# Mutating a minibinder against a Propionibacteriaceae polyketide cyclase family protein

The target is a Propionibacteriaceae protein of the polyketide cyclase / dehydrase and lipid transport family, or possibly one domain of it.

Target sequence: MSWTVAVAGPLPADEAWQRYADLRRWSDWSPQIRSVEASSTALVTGMTGTVRSLGPTALPFTVESVDAAARRWSWRVGIGPATVRMEHAIEARGDGCVATLTVHAPLPLAFGYAQACRPALHRLTS

Starting binder, 63 residues: NIFDDLSDDEIELFMRLMDPPFFEYYLEELKKAREGGDDDDEDDEEKILEKAAAATAAYFANR

Modelled complex:
Amino acid sequence: MSWTVAVAGPLPADEAWQRYADLRRWSDWSPQIRSVEASSTALVTGMTGTVRSLGPTALPFTVESVDAAARRWSWRVGIGPATVRMEHAIEARGDGCVATLTVHAPLPLAFGYAQACRPALHRLTS
Amino acid sequence: NIFDDLSDDEIELFMRLMDPPFFEYYLEELKKAREGGDDDDEDDEEKILEKAAAATAAYFANR
């Protein structure tokens, strides 16, 4: 089960990609990320860390894949039986870009979270 | 039946990902939308989700 949202914006695709690729920037552009601690400041396949989102506690994460040439990456957030998998992509569109997010979860949760992430995607692409 | 698909563990996870008051309001709006609809029409699931999300966004869109 999954849900996908897409948000277009004027930022060039390579610049939007750097906002994903540099973990030090995540709390700067994303209103949903208060902080991130990880083994690397650069987004790389297989890295782990913890992210503090809007809820009260930090969540562990694992980055499953990073394809910088395609501007795609994916990660899992959570522990044990309670995890969410998210796929991110950025596509060039004229002088700007389109950011997509696919949330893999039971449909009510995937839909609700994907909609809640639209403001972050707007900031990512602006 | 979208309410029956939600485990306690998954609800707990999304409470950590989303603003808790926002998420709790969204779950309540889902219940309202489900109770007001035809419970034998699975094709209406997306409309139920859209209605709940729209009501939640409107409530928290305090400008």
């Amino acid at each position: 089960m999954s849900w996908t949202v897409a948000v277009a914006g004027p930022l060039p695709a390579d610049e939007a990609w750097q906002r994903y690729a540099d973990l030090r920037r995540w709390s700067d552009w994303s209103p949903q990320i208060r902080s991130v601690e990880a083994s690397s400041t650069a987004l790389v396949t297989g890295m782990t860390g913890t992210v503090r989102s809007l809820g009260p506690t930090a969540l562990p994460f694992t980055v499953e894949s990073v394809d910088a040439a395609a501007r795609r990456w994916s990660w899992r957030v959570g522990i044990g039986p309670a995890t969410v998998r998210m796929e991110h992509a950025i596509e060039a569109r004229g002088d700007g870009c389109v950011a997509t997010l696919t949330v893999h979860a039971p449909l009510p949760l995937a839909f609700g979270y994907a909609q809640a992430c639209r403001p972050a995607l707007h900031r990512l692409t602006s | 039946n979208i309410f029956d698909d939600l485990s306690d563990d998954e609800i707990e996870l999304f409470m950590r990902l989303m603003d808790p008051p926002f998420f709790e309001y969204y779950l309540e709006e889902l219940k309202k939308a489900r109770e007001g609809g035809d419970d034998d029409d699975e094709d209406d699931e997306e409309k139920i989700l859209e209605k709940a999300a729209a009501a939640t966004a409107a409530y928290f869109a305090n400008r």

The site is largely hydrophobic. It combines a target helix spanning L107 to A116, strand residues including W3, L59 and V84, and a loop from S53 to T57. The binder has three helices: the first lies against the strands and loop, while the other two mainly meet the target helix.

All structures and outcomes here are computed predictions, and none has been tested experimentally. Each variant is made from and compared with the reference, the best design up to that point.

## R16N

In this variant, R16N is predicted to make the binder stickier toward the target. At the end of binder helix 1, R16 hydrogen-bonds to target G55 and T57 and rests against L59. Asparagine keeps the G55 bond and L59 contact while bonding to the backbone of target L54 and T57. A short amide probably suits this loop's backbone better than a long, charged side chain. The variant becomes the reference.

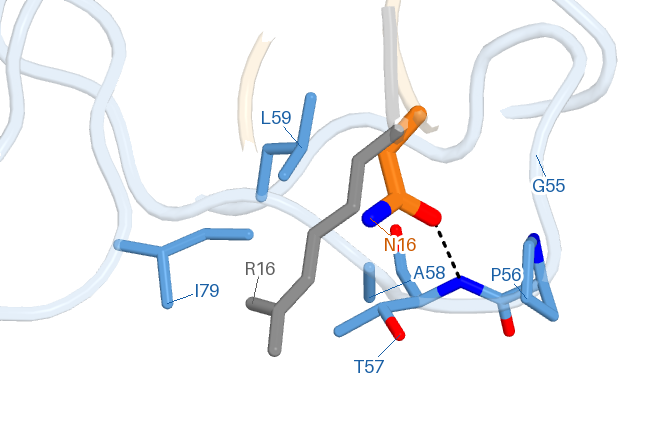
R16N, with the old side chain in gray, the new one in orange and target residues, including G55, T57 and L59, in blue. Throughout, dashed lines are the polar contacts of just the one model drawn; the text goes by what most predictions agree on, which may be fewer bonds.

## D5G

The verdict on D5G is reduced predicted binding. Neither residue at this binder loop position touches the target consistently, so contacts do not explain the loss. Glycine may make the loop too flexible. D5 stays.

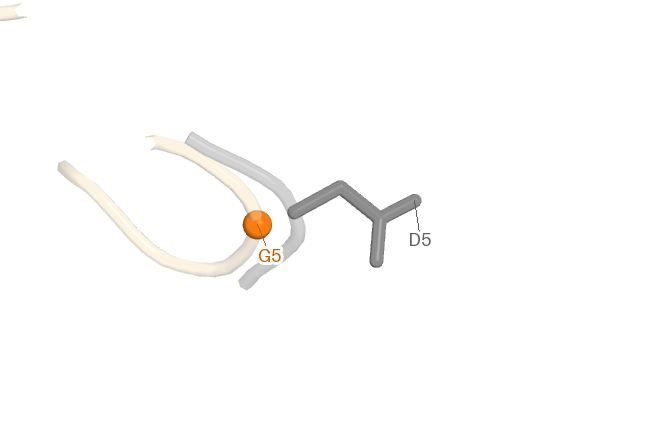
D5G, with no target residue close enough to be drawn.

## L13F

The binder is altered by L13F, and its modelled grip is greatly loosened. L13, in helix 1, sits among target L59, G78, A82, T83 and V84. Phenylalanine keeps these neighbours and reaches target V77, but binder L17 loses its hydrogen bond to target S53, and binder E46 leaves target W3. The larger ring may push the binder out of register. The mutation is dropped.

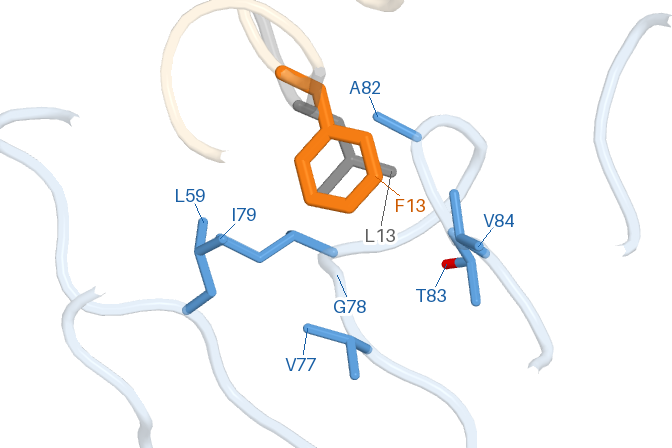
L13F among target L59, V77, G78, A82, T83 and V84.

## F22V

Here F22V is examined, and predicted binding is enhanced by it. F22, in binder helix 2, only grazes target A116, and valine has no lasting contact. Elsewhere, binder D19 gains contact with target L54. Removing an underused ring may let the neighbouring loop settle, though the evidence is indirect. F22V joins the reference.

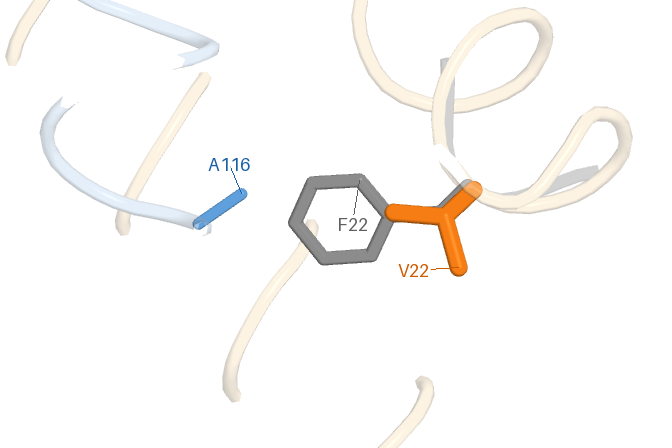
F22V beside target A116.

## E10Q

Swapping in E10Q is expected to leave the binder about as good as before. E10, in helix 1, brushes target A82, P106 and L109, while glutamine lies more firmly on P106. The charge seems to matter little here, and the reference keeps E10.

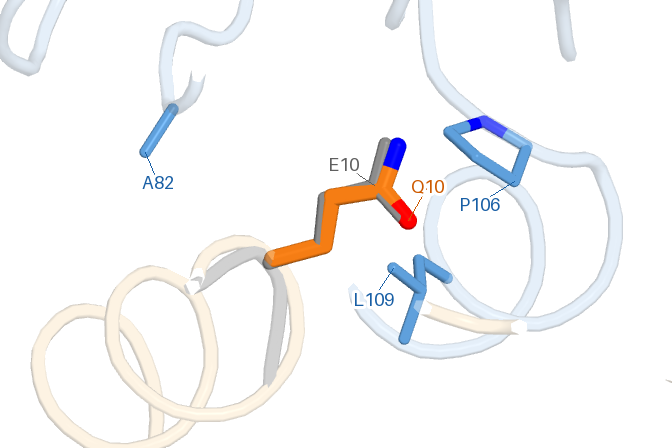
E10Q near target A82, P106 and L109.

## F14L

In the model, F14L renders the binder far less sticky toward the target. F14 extends from helix 1 into a hydrophobic patch formed by target V84, A105, L109 and Y113. With leucine, the binder cannot be placed reliably. Leucine is also hydrophobic, so the size and flat face of the ring are probably what count. F14 stays.

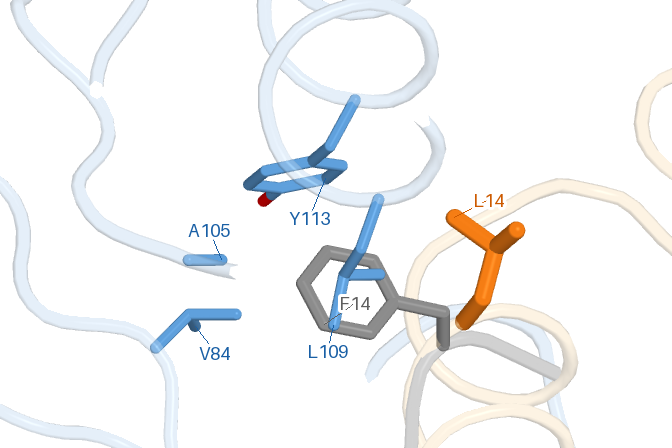
F14L with target V84, A105, L109 and Y113.

## D9W+L13F+D19M+P20I

The verdict on D9W+L13F+D19M+P20I is sharply reduced predicted binding. In the reference, binder D9 skims target P81 and A82, binder L13 lies on the strands, and binder D19 and P20 meet target L54 and G55. The variant has no dependable bound arrangement. L13F is a suspect, given its effect alone, but the other mutations may contribute. None is kept.

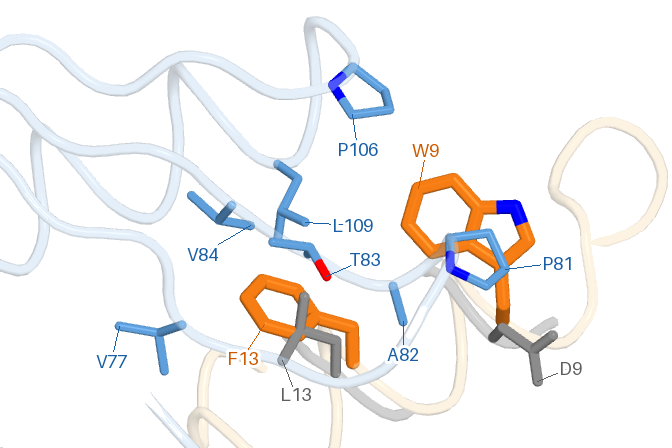
L13F and D9W with target residues including V77, P81, A82 and V84.

## L13Y

L13Y alters the binder so that its computed grip is much looser. Leucine nestles against target L59, G78, T83 and V84, whereas the tyrosine variant finds no convincing position on the target. Together with L13F, this suggests that the patch accommodates aromatic bulk poorly, and burying a hydroxyl may add to the cost. L13 stays.

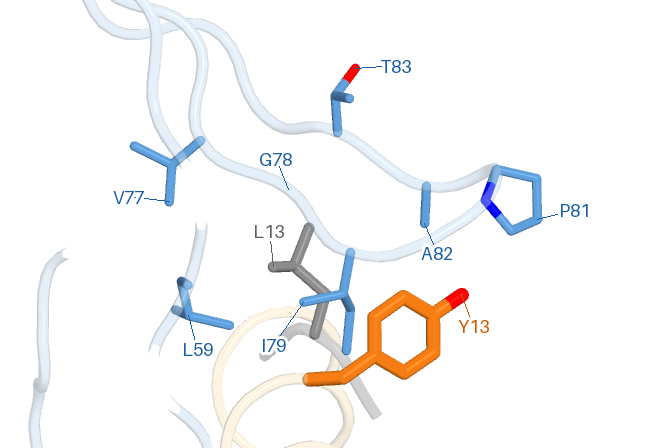
L13Y, laid onto the earlier design's pose, with target residues including L59, V77, G78 and T83.

## Y26I

Here Y26I is examined, and predicted binding is greatly diminished. Y26, in binder helix 2, lies over target G112 and hydrogen-bonds to the backbone of P108 and G112. Isoleucine still touches G112 but cannot form those bonds, and contacts shift elsewhere, with binder D19 and P20 leaving the target loop. Glycine leaves the target backbone accessible, which plausibly suits a flat ring tipped with a hydroxyl. Y26 is retained.

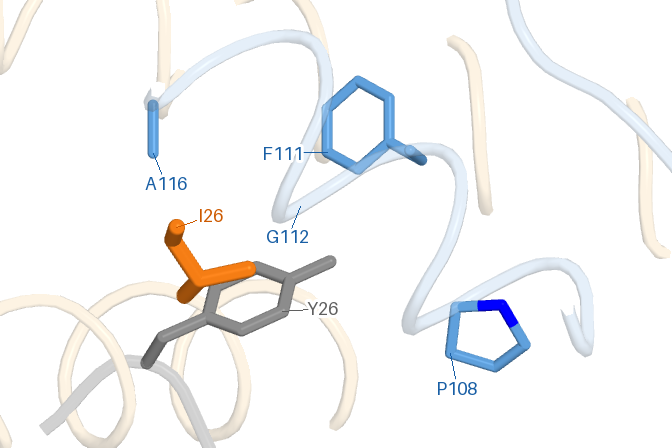
Y26I against target P108, F111, G112 and A116.

## E50K

Swapping in E50K leaves predicted binding about the same. Both side chains lean from binder helix 3 onto target F111, probably through their aliphatic stems, which would explain why reversing the charge does so little. The reference is unchanged.

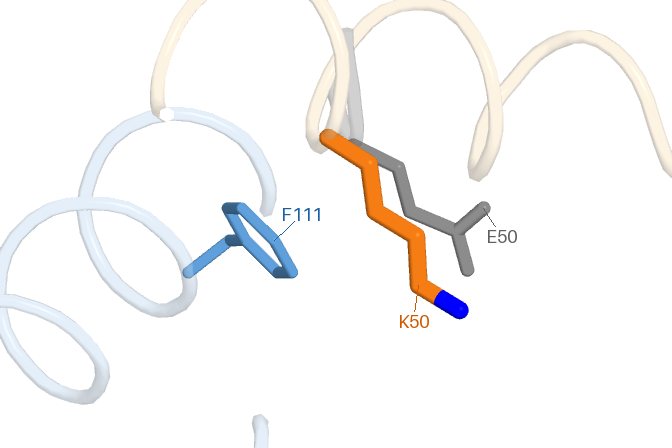
E50K beside target F111.

## E12Q

E12Q makes the binder neither noticeably more nor less sticky in the prediction. Neither residue at this helix 1 position stays in touch with the target, so there is little interaction to gain or lose. E12 stays.

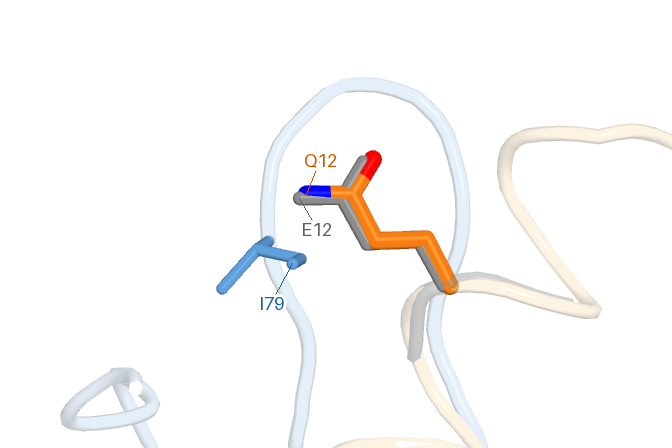
E12Q with target I79.

## F23Y

The verdict on F23Y is much weaker predicted binding. Either ring reaches from binder helix 2 to target L109, although in the variant binder F3 loses contact with target P108. That modest change hardly explains so large a loss. The added hydroxyl may be unwelcome in nonpolar surroundings. The mutation is dropped.

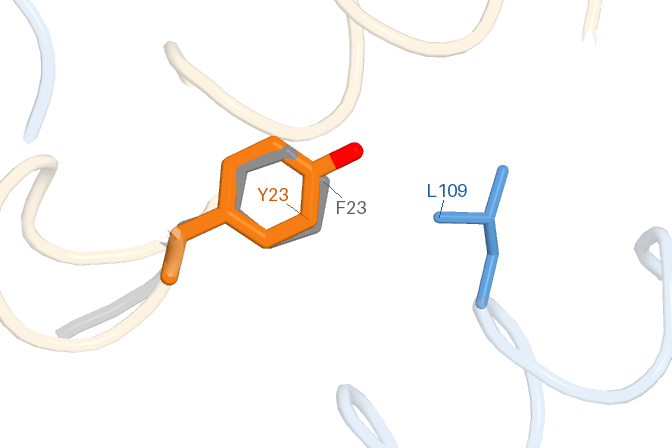
F23Y beside target L109.

## Y26V+E46I+L49W+E50W

The binder is altered by Y26V+E46I+L49W+E50W, and its predicted grip loosens greatly. V26 lacks the tyrosine's hydrogen bonds. In binder helix 3, I46 leaves target W3, W49 trades target L107 and F111 for P106, and W50 moves from target F111 to W3. Losing Y26 fits the Y26I result, and uncovering F111 may also hurt, but the effects cannot be separated. The reference stands.

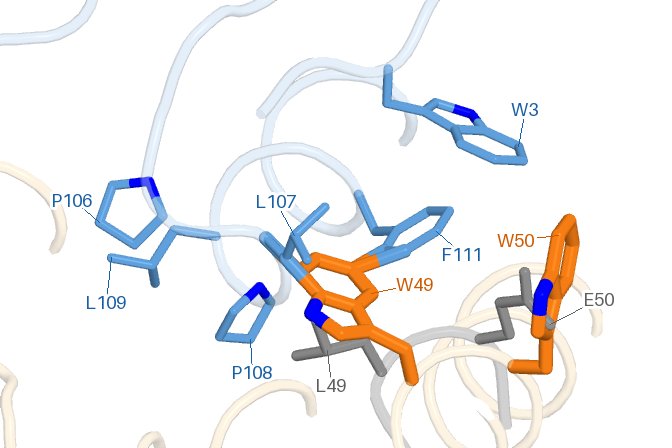
L49W and E50W, with the old binder laid onto the new pose, near target W3, P106, L107, P108 and F111.

## A53F

Here A53F is examined, and modelled binding is enhanced. A53, in binder helix 3, touches only target F111. Phenylalanine keeps that contact and extends along the target helix to G112, Q115 and A116. There appears to be room here for a ring to cover surface that alanine cannot reach. A53F joins the reference.

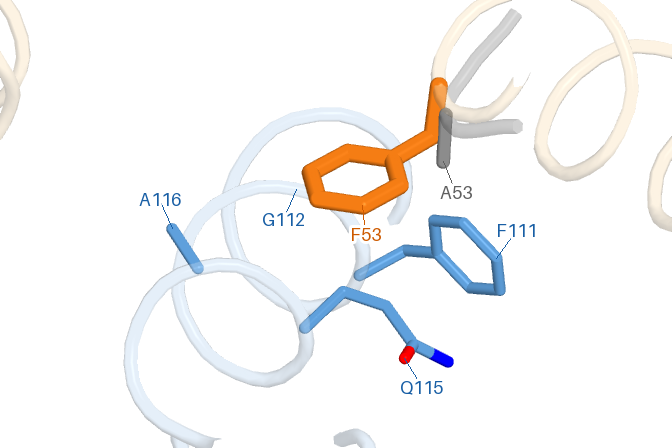
A53F with target F111, G112, Q115 and A116.

## P21D+F23L+E46Q+L49M

Swapping in P21D+F23L+E46Q+L49M is predicted to give a stronger binder. In binder helix 2, position 21 remains off the interface, and L23 touches target L109 more lightly than phenylalanine does. In helix 3, Q46 keeps target W3, and M49 keeps target L107, P108 and F111. Binder L6 and Y26 gain packing against target P108, while binder N16, M18 and P20 lose some contacts. Flexible hydrophobic side chains may help the binder settle around the target helix, but no single mutation can be credited. All four are carried forward.

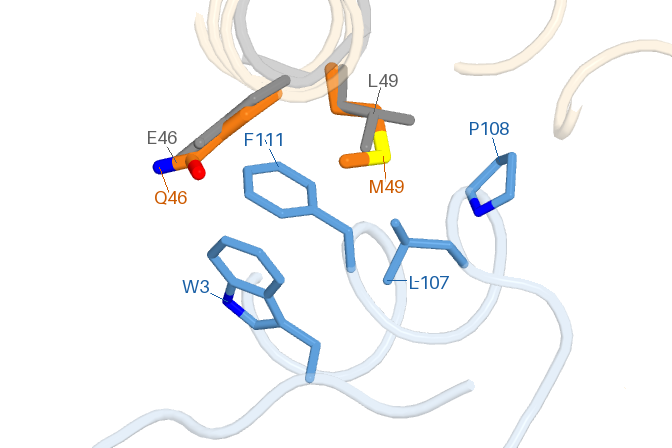
L49M and E46Q with target W3, L107, P108 and F111.

## L6V

In this variant, L6V leaves the binder's predicted stickiness about the same. Valine preserves this loop residue's contacts with target P106, P108 and L109. Binder I2 and F3 come away from the target while binder L30 gains target P108, changes that may offset each other. L6 stays.

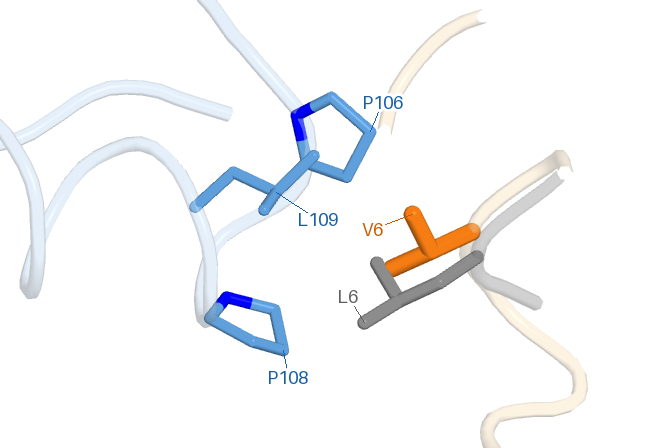
L6V near target P106, P108 and L109.

## E10Q on the updated reference

The verdict on E10Q is again essentially unchanged predicted binding. Glutamate and glutamine now both rest on target P106, and binder L13 loses its contact with target G78 at little apparent cost. E10 is retained.

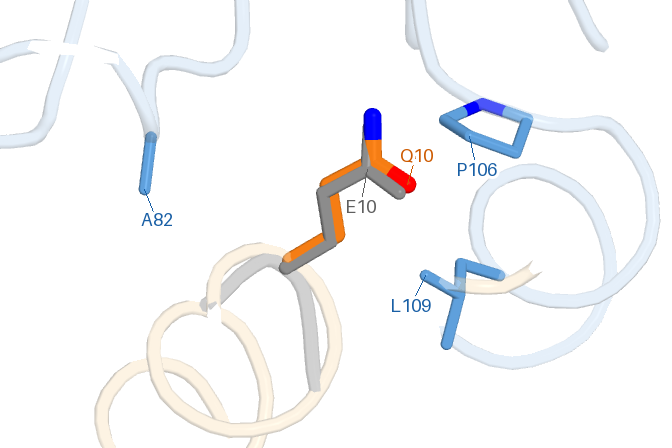
E10Q with target A82, P106 and L109.

## The final design

The best design is the P21D+F23L+E46Q+L49M variant, which also carries R16N+F22V+A53F. It is predicted to bind far better than the start, and its interface is modelled with confidence.

Final sequence: NIFDDLSDDEIELFMNLMDPDVLEYYLEELKKAREGGDDDDEDDEQKIMEKAFAATAAYFANR

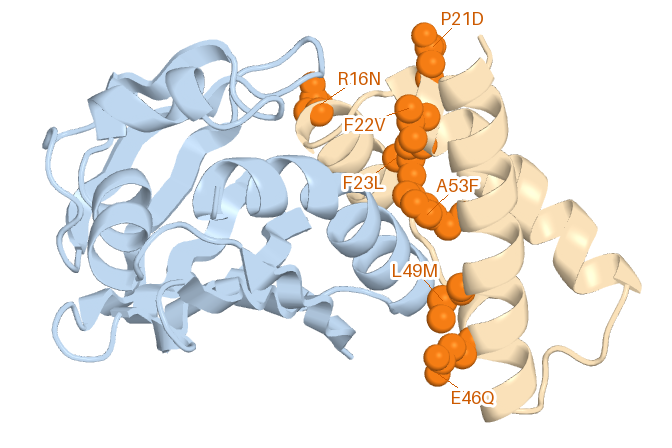
The final complex, with the target in pale blue, the binder in pale orange and side chains that differ from the start as orange spheres.

## What this target wants from a binder

The predictions favor a closely fitted hydrophobic face supported by hydrogen bonds to the target backbone. In binder helix 1, that means leucine at 13 against the strands, phenylalanine at 14 between target V84 and Y113, and asparagine at 16 along the loop. Binder L17, never varied, touches target L59 and Y113.

Along the target helix, they favor tyrosine at binder position 26, bonded to the backbone of target P108, together with methionine or leucine at 49 and phenylalanine at 53 around target F111. Valine is preferred over phenylalanine at binder position 22, while the charge changes tried singly at 10, 12 and 50 make little difference.

The predictions argue against aromatic rings at binder position 13, shrinking 14 to leucine, tyrosine at 23, aliphatic replacements at 26 and glycine at 5. Extra bulk appears to help only where there is room for it without disturbing the rest of the interface.